Designing a minibinder against a Hyphomicrobiales carrier domain

A serine at the start of a helix is the landmark of this site, a small hydroxyl beside a patch of leucines and valines bordered by acidic residues. The target is a carrier domain-containing protein from Hyphomicrobiales, and the binder is a helical minibinder of 86 residues.

Target sequence: MVQAHPTSLATPPDTRADTLSEALTRILGGILAAKGGLPDDVDLSTATFTSLDFNSVDYLEFVLNAEADLNLDIPDEAVLDPSLCSVATWAAWLAAHADELATPAIGSAGA

Starting binder: SNEAYLRTLISIAEYIIKAAERILAKYDEPDGRRRLRSVRSEASEVLAALRRMDRAGDTDPAKLAEYASALTSLFDAKRAVYLELQ

The two are predicted to dock like this:
């Protein structure tokens, strides 16, 4: 863990999507690093999974890590939606749907 | 590491099985159901094989690549059935 660069300019709606994008980018970066390294000069937040040579196993690792890290229950409809093809599209979708995806029995942490 | 990747593939096989079961519980179309049962059965065989590797400490990368390819095909088959049922 060398350093963190938090988003500092957020309003509530922008903060949700930016925070999600940062978390999802970290997940993507970990998967790519494990596969052989991060690509040069690629914006990981906007690159499509296809452009990164993701197969379906890579994609499922990304989705499952997102569920675990974000404490969400992602429905099959989203997992199988071809328009959710990058960190950016996933972050936007999750920002729009986060309240309805929270784990109902445990999602009330902190208050 | 190959050990971490093996554990990831096990989790993915478990997910594919559970996802197939969720779709089976929701849809009554006979051809789609037959194809999903096949996906579930084949994913269960892959899961059993991966668990045998884990117990044996076998992390042969060629075997892991073959099972990853099999799981890719199984997820793609499940996705195809789901999209046809929409």
């Amino acid at each position: 863990m060398v350093q963190a660069h938090p988003t500092s300019l957020a309003t509530p709606p922008d903060t949700r999507a930016d925070t999600l994008s940062e978390a999802l980018t970290r997940i993507l970066g970990g998967i790519l690093a494990a596969k052989g390294g991060l690509p040069d000069d690629v914006d990981l937040s906007t690159a499509t999974f296809t452009s990164l040579d993701f197969n379906s196993v890579d994609y499922l690792e990304f989705v499952l890590n997102a569920e675990a890290d974000l404490n969400l229950d992602i429905p099959d409809e989203a997992v199988l939606d071809p328009s959710l093809c990058s960190v950016a599209t996933w972050a936007a979708w999750l920002a729009a749907h986060a309240d309805e995806l929270a784990t109902p029995a445990i999602g009330s942490a902190g208050a | 590491s190959n050990e971490a990747y093996l554990r990831t593939l096990i989790s993915i096989a478990e997910y594919i099985i559970k996802a197939a079961e969720r779709i089976l519980a929701k849809y009554d179309e006979p051809d789609g159901r037959r194809r999903l049962r096949s996906v579930r059965s084949e994913a269960s065989e892959v899961l059993a094989a991966l668990r045998r590797m884990d117990r044996a400490g076998d992390t042969d990368p060629a075997k892991l690549a073959e099972y990853a390819s099999a799981l890719t095909s199984l997820f793609d088959a499940k996705r195809a059935v789901y999209l046809e049922l929409q």

Nothing here is measured: both the structures and the effect of each mutation come from computational prediction.

The binder meets the target with helices 1 and 3. On helix 1, Leu9, Ile12, Tyr15 and Ile16 cover target Val57, Leu60 and Leu64, while Arg22 and Lys26 form salt bridges with target Asp76 and Glu77, respectively. On helix 3, Thr72, Phe75 and Asp76 surround the landmark, target Ser56, and Arg79 and Tyr82 lie against target Leu80. Note that each chain has its own Asp76. Every variant is made from the incumbent, the best design so far, and compared with it.

1. A68I/L71E/T72P/D76R gives a large predicted loss, and the starting design stays. In the incumbent, binder Ala68 and Leu71 graze target Val57, Thr72 rests on target Ser56, and binder Asp76 hydrogen bonds to that serine. The variant cannot be placed reliably on the target. A proline within helix 3, a charge beside a valine and the removal of a hydrogen bond acceptor are all plausible causes, but their effects cannot be separated here.

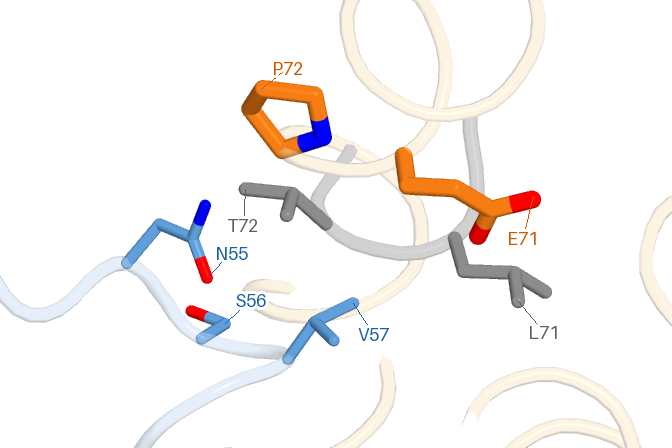
T72P and L71E near target Asn55, Ser56 and Val57, with the variant laid onto the earlier design's pose, old side chains in gray, new ones in orange and target residues in blue. These views use one predicted model apiece and draw its polar contacts as dashes; only those that persist from model to model count as bonds in the text.

2. R79Q comes out behind in the prediction and is dropped. Glutamine at this helix 3 position still lies against target Leu80, but binder Phe75 loses its contact with that leucine, and binder Ile16 comes away from target Leu60. Arginine's long hydrocarbon stem may help seat the binder in a way the shorter glutamine does not.

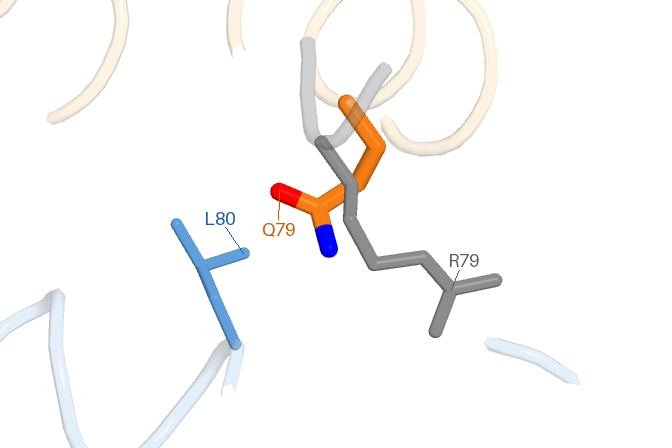
R79Q beside target Leu80.

3. With Y82I, predicted affinity decreases, so the tyrosine stays. Near the end of helix 3, binder Tyr82 spans target Glu77 and Leu80, whereas isoleucine reaches only Leu80. The contact between binder Ile16 and target Leu60 also goes. Hydrophobicity alone seems insufficient here, and the reach of the tyrosine probably matters.

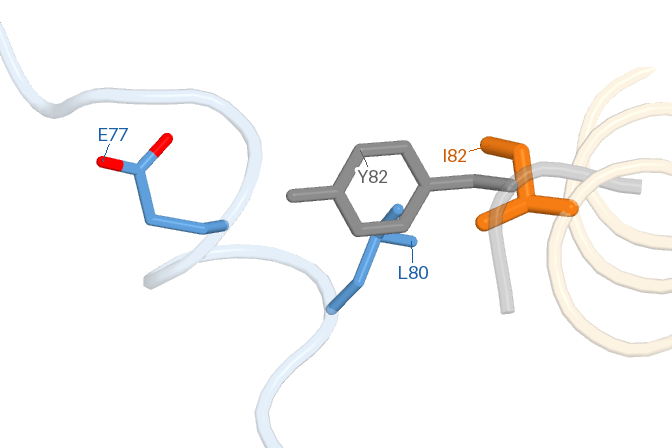
Y82I with target Glu77 and Leu80.

4. S11A leaves predicted affinity about where it was and is not adopted. Serine and alanine at this helix 1 position both only brush target Leu64, which suggests that the hydroxyl contributes little to the interface.

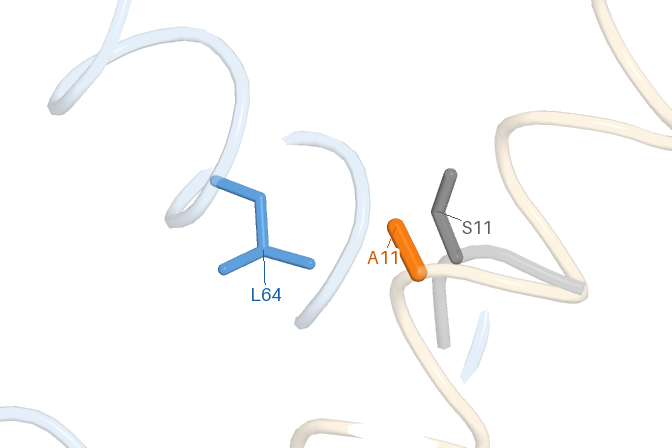
S11A next to target Leu64.

5. The D76Y variant is expected to be a much weaker binder and is discarded. Binder Asp76 hydrogen bonds to target Ser56, and with tyrosine in its place no dependable binding arrangement emerges. A compact carboxylate suits a serine hydroxyl, so the ring probably breaks that bond, crowds the site, or both. This also makes D76R a reasonable suspect in variant 1.

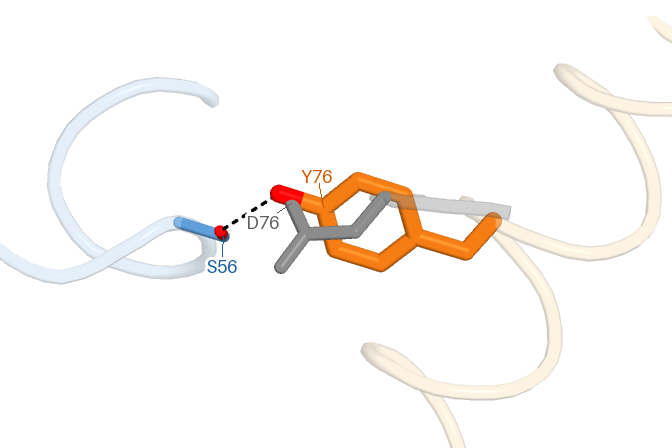
Binder mutation D76Y with target Ser56.

6. I23V/F75A/R79Y/L83I finishes level in the prediction, and the incumbent holds. Binder Phe75 sits against target Ser56, Leu60, Val79 and Leu80, while alanine merely skims Ser56 and Leu60. The new Tyr79 keeps the contact with target Leu80, Val23 gives up a faint touch on target Asp76, and position 83 has no consistent partner either way. The contacts do not explain why losing so much packing is tolerated. Tyr79 might compensate, but no variant tests it alone.

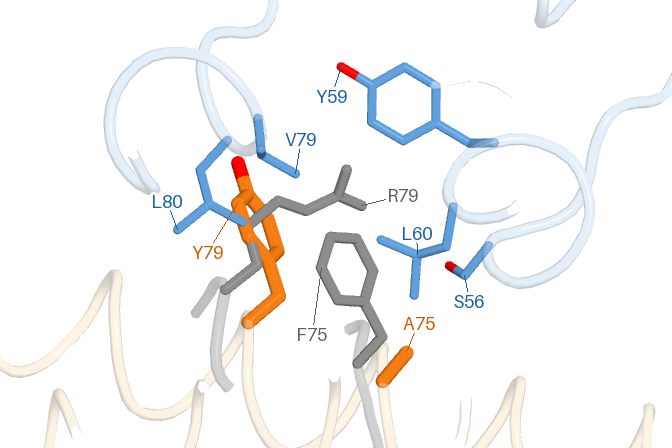
F75A and R79Y with target Ser56, Tyr59, Leu60, Val79 and Leu80.

7. A19G brings a predicted gain and becomes the incumbent. Alanine and glycine at this helix 1 position are both only just in contact with target Asp76, so there is no new interaction at that position to credit. Glycine usually costs helix stability, but removing the methyl group may let the helix or its neighboring side chains settle better against the target.

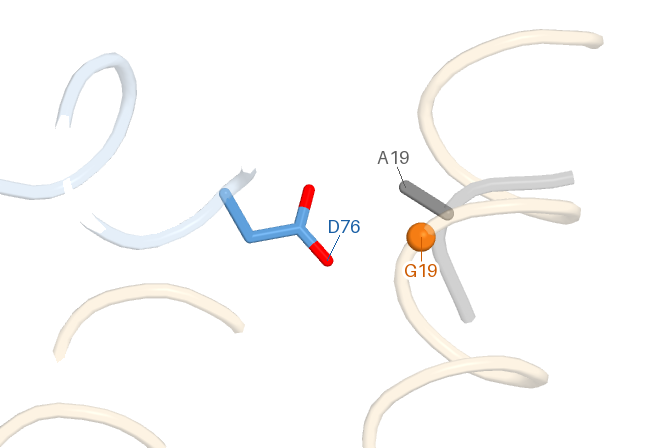
A19G near target Asp76.

8. Predicted affinity decreases with Y15R/R22K/I23V/Y82F, and none of these mutations is kept. In the incumbent, binder Tyr15 covers target Leu60, Leu64 and Val79. Arginine instead forms salt bridges with target Glu67 and Asp76 and a hydrogen bond to the backbone of target Ile74, while binder Lys78 picks up target Asp76 and Leu80. Against that, Lys22 fails to keep the salt bridge from Arg22 to target Asp76, Val23 falls out of contact, and Phe82 holds target Leu80 without Glu77. The new polar contacts apparently do not repay what is given up, though no single mutation can be blamed.

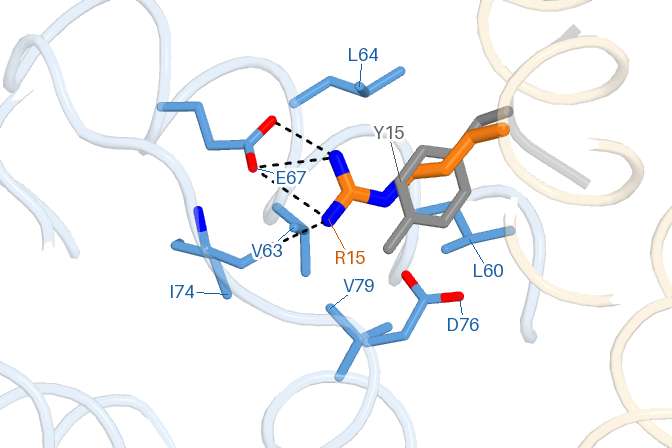
Y15R among target Leu60, Leu64, Glu67, Ile74, Asp76 and Val79.

9. Y82G comes out far behind in the prediction and is set aside. With no side chain, position 82 lets go of both target Glu77 and Leu80. Binder Ile16 also loses target Leu60, although binder Tyr15 gains a hydrogen bond to target Asp76. Together with Y82I, this suggests that the cost grows as the side chain covers less of this end of the site.

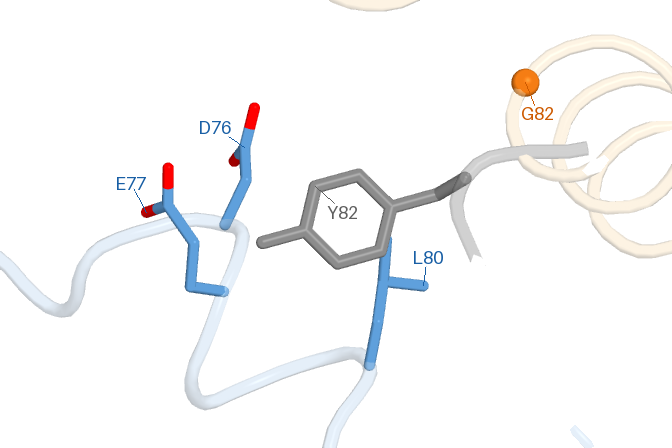
Y82G with target Asp76, Glu77 and Leu80.

10. T72Q makes no appreciable difference to predicted affinity, so threonine remains. Glutamine preserves the contact from helix 3 to target Ser56 and extends to Asn55 in the adjoining target loop. There appears to be room for a longer polar side chain, but little reward for it.

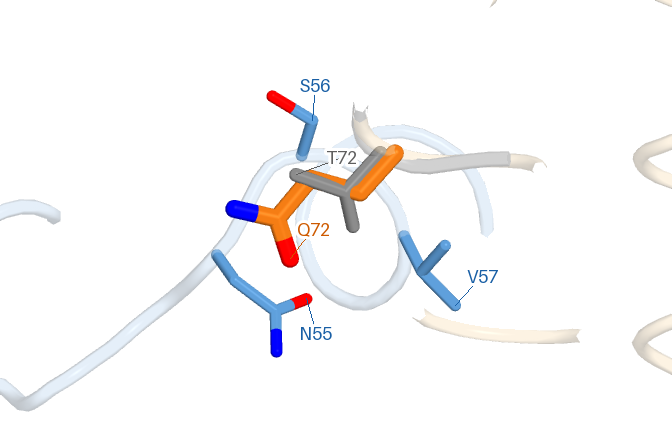
T72Q beside target Asn55, Ser56 and Val57.

11. For I12F/A68L/L71T/R79Q, the predicted loss is large and the incumbent stands. Binder Ile12 normally fits against target Val57 and Leu60, with Ala68 and Leu71 at the fringe of Val57 and Arg79 on target Leu80. The variant's placement is too uncertain to read new contacts from. R79Q is already unfavorable alone, and extra bulk at positions 12 and 68 could add crowding around target Val57.

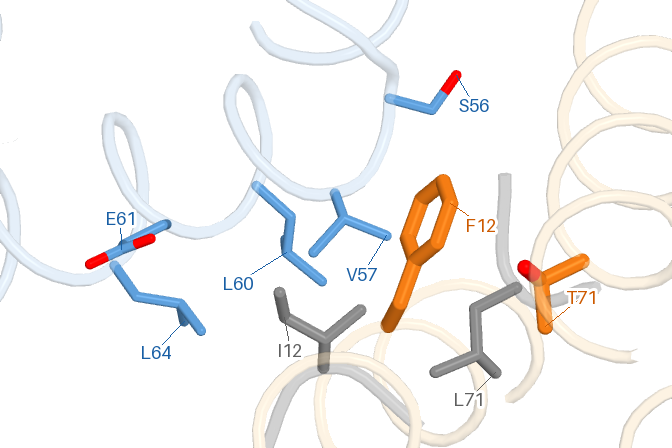
I12F and L71T with target Ser56, Val57, Leu60, Glu61 and Leu64.

12. S41R/A68S/R79Q/L83S sharply decreases predicted affinity and is not carried forward. Position 41, on binder helix 2, has no stable target contact before or after, and Ser68 grazes target Val57 much as alanine does. The clearer change is at target Leu80, which Gln79 now scarcely reaches and which loses its light contact with position 83. As with Y82G, binder Ile16 leaves target Leu60 while binder Tyr15 gains a hydrogen bond to target Asp76. Poorer coverage of target Leu80 is a likely contributor.

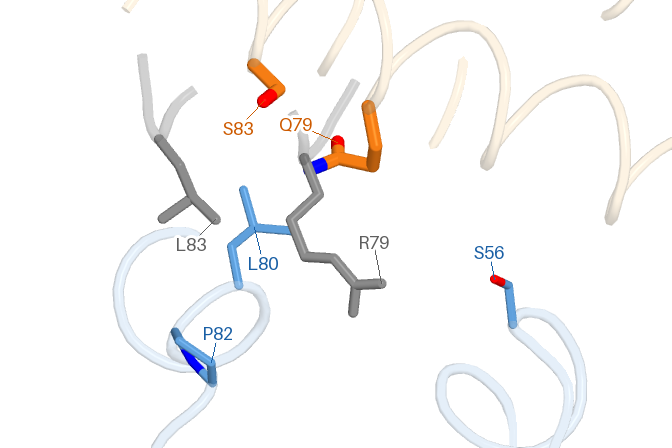
R79Q and L83S with target Ser56, Leu80 and Pro82.

13. F75L is expected to make a far weaker binder, so phenylalanine is retained. Leucine keeps target Ser56 and Leu60 and adds Val57, but no longer reaches Val79 or Leu80. On binder helix 1, Tyr15 loses target Leu64 and Ile16 loses target Leu60. Size alone cannot be the explanation, since alanine is tolerated in variant 6. The branched leucine may shift how both helices sit, or the accompanying mutations in that earlier variant may make up for the missing ring.

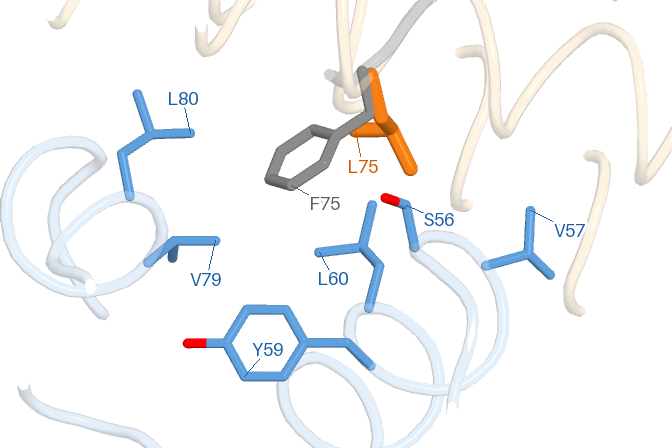
F75L among target Ser56, Val57, Tyr59, Leu60, Val79 and Leu80.

14. With L83A, the prediction is essentially a tie, and the incumbent is unchanged. Binder Leu83 has only a glancing contact with target Leu80, and alanine has no lasting one. This position looks peripheral, which makes L83S a less likely cause of the loss in variant 12.

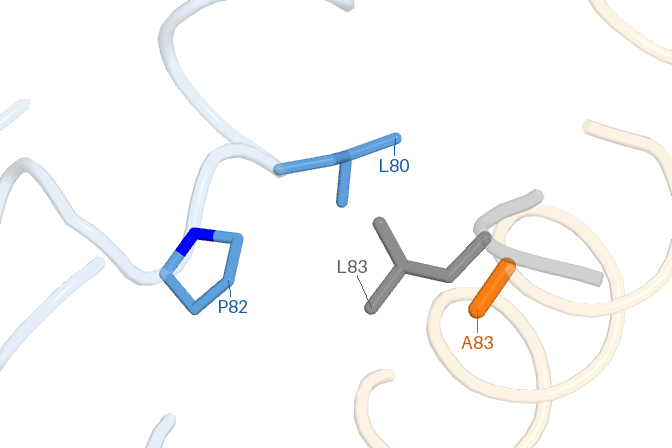
L83A near target Leu80 and Pro82.

15. A large predicted loss follows from I23V/F75Q/D76S/Y82F, which is dropped. No trustworthy model of the complex results, so only the old contacts can guide us. The mutations put a polar amide where Phe75 meets target Leu60, Val79 and Leu80, and remove the carboxylate that bonds to target Ser56. Either could be costly, and the milder changes near target Asp76 and Glu77 may contribute too.

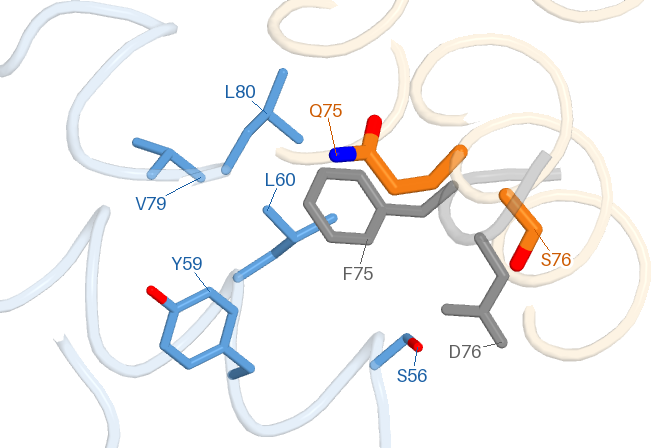
F75Q and D76S with target Ser56, Tyr59, Leu60, Val79 and Leu80.

16. T8K/I12A/T72I/Y82T lands far behind the incumbent in the prediction and does not replace it. Lys8 adds a salt bridge to the existing contact with target Glu61, and Ile72 reaches target Asn55 as well as Ser56. However, Ala12 loses target Val57 and hardly meets Leu60, while Thr82 keeps target Leu80 but not Glu77. As in variant 8, a new charge pair seems unable to offset reduced packing.

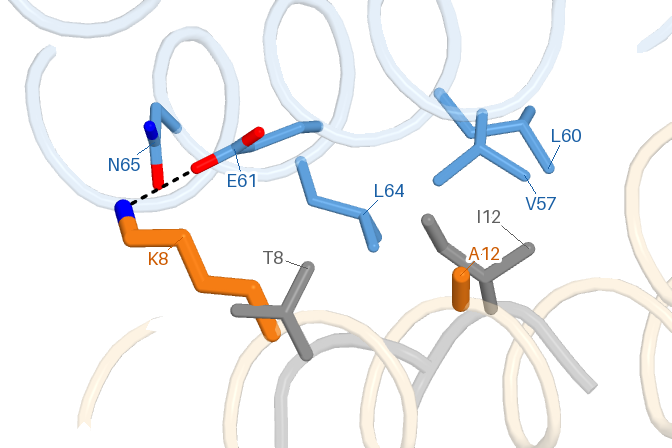
T8K and I12A with target Val57, Leu60, Glu61, Leu64 and Asn65.

17. T8V/S11G/I12V/I23L comes out ahead in the prediction and takes over as the incumbent. All of these mutations lie on binder helix 1, and their contacts change little. Val8 still rests on target Glu61, Gly11 still brushes target Leu64, and Val12 keeps target Val57 and Leu60. Leu23 adds a light touch on target Leu80 to that on target Asp76. Smaller residues at 11 and 12 may allow a closer fit without sacrificing hydrophobic contact, but the gain can be assigned only to the set.

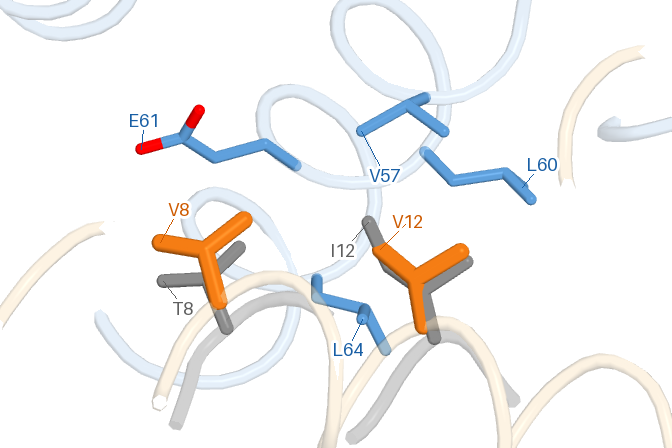
I12V and T8V with target Val57, Leu60, Glu61 and Leu64.

The best design overall is variant 17, which carries T8V/S11G/I12V/A19G/I23L and is expected to be a stronger binder than the starting design. Its interface is modelled with confidence. The original contacts persist, with binder Tyr15 also reaching target Val79 and binder Phe75 also reaching target Tyr59.

Final binder: SNEAYLRVLIGVAEYIIKGAERLLAKYDEPDGRRRLRSVRSEASEVLAALRRMDRAGDTDPAKLAEYASALTSLFDAKRAVYLELQ

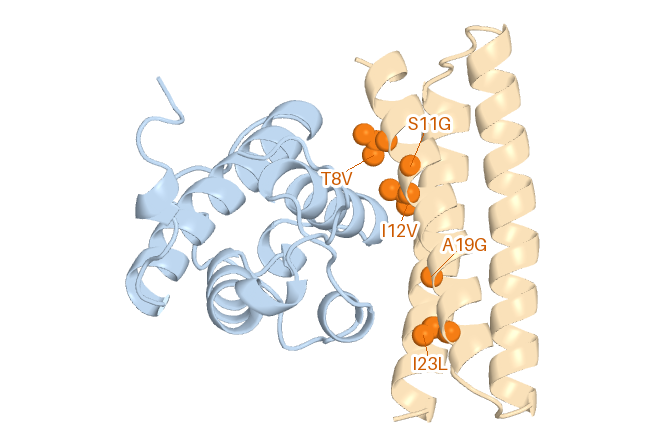
The whole final complex, with the target in pale blue, the binder in pale orange and side chains that differ from the start as orange spheres.

For this target, the predictions favor a binder that covers the hydrophobic patch from target Val57 and Leu60 across to Leu80 and gives target Ser56 a compact hydrogen bond partner. On binder helix 3, that means aspartate at 76, phenylalanine at 75, a long side chain such as arginine at 79 and tyrosine at 82. Alanine at 75 is tolerated in one combination that includes Tyr79, and positions 72 and 83 allow some variation.

On binder helix 1, they favor a branched hydrophobic residue at 12, Leu9, Tyr15 and Ile16 over the patch, and Arg22 and Lys26 facing target Asp76 and Glu77, though none of these is tested alone. The predicted gains come from subtle changes on this helix: glycine at 19, and Val8, Gly11, Val12 and Leu23 as a group. The changes to avoid are bulky residues at binder position 76, leucine at 75, glutamine at 79, a shorter side chain at 82, and combinations that trade hydrophobic packing for extra salt bridges.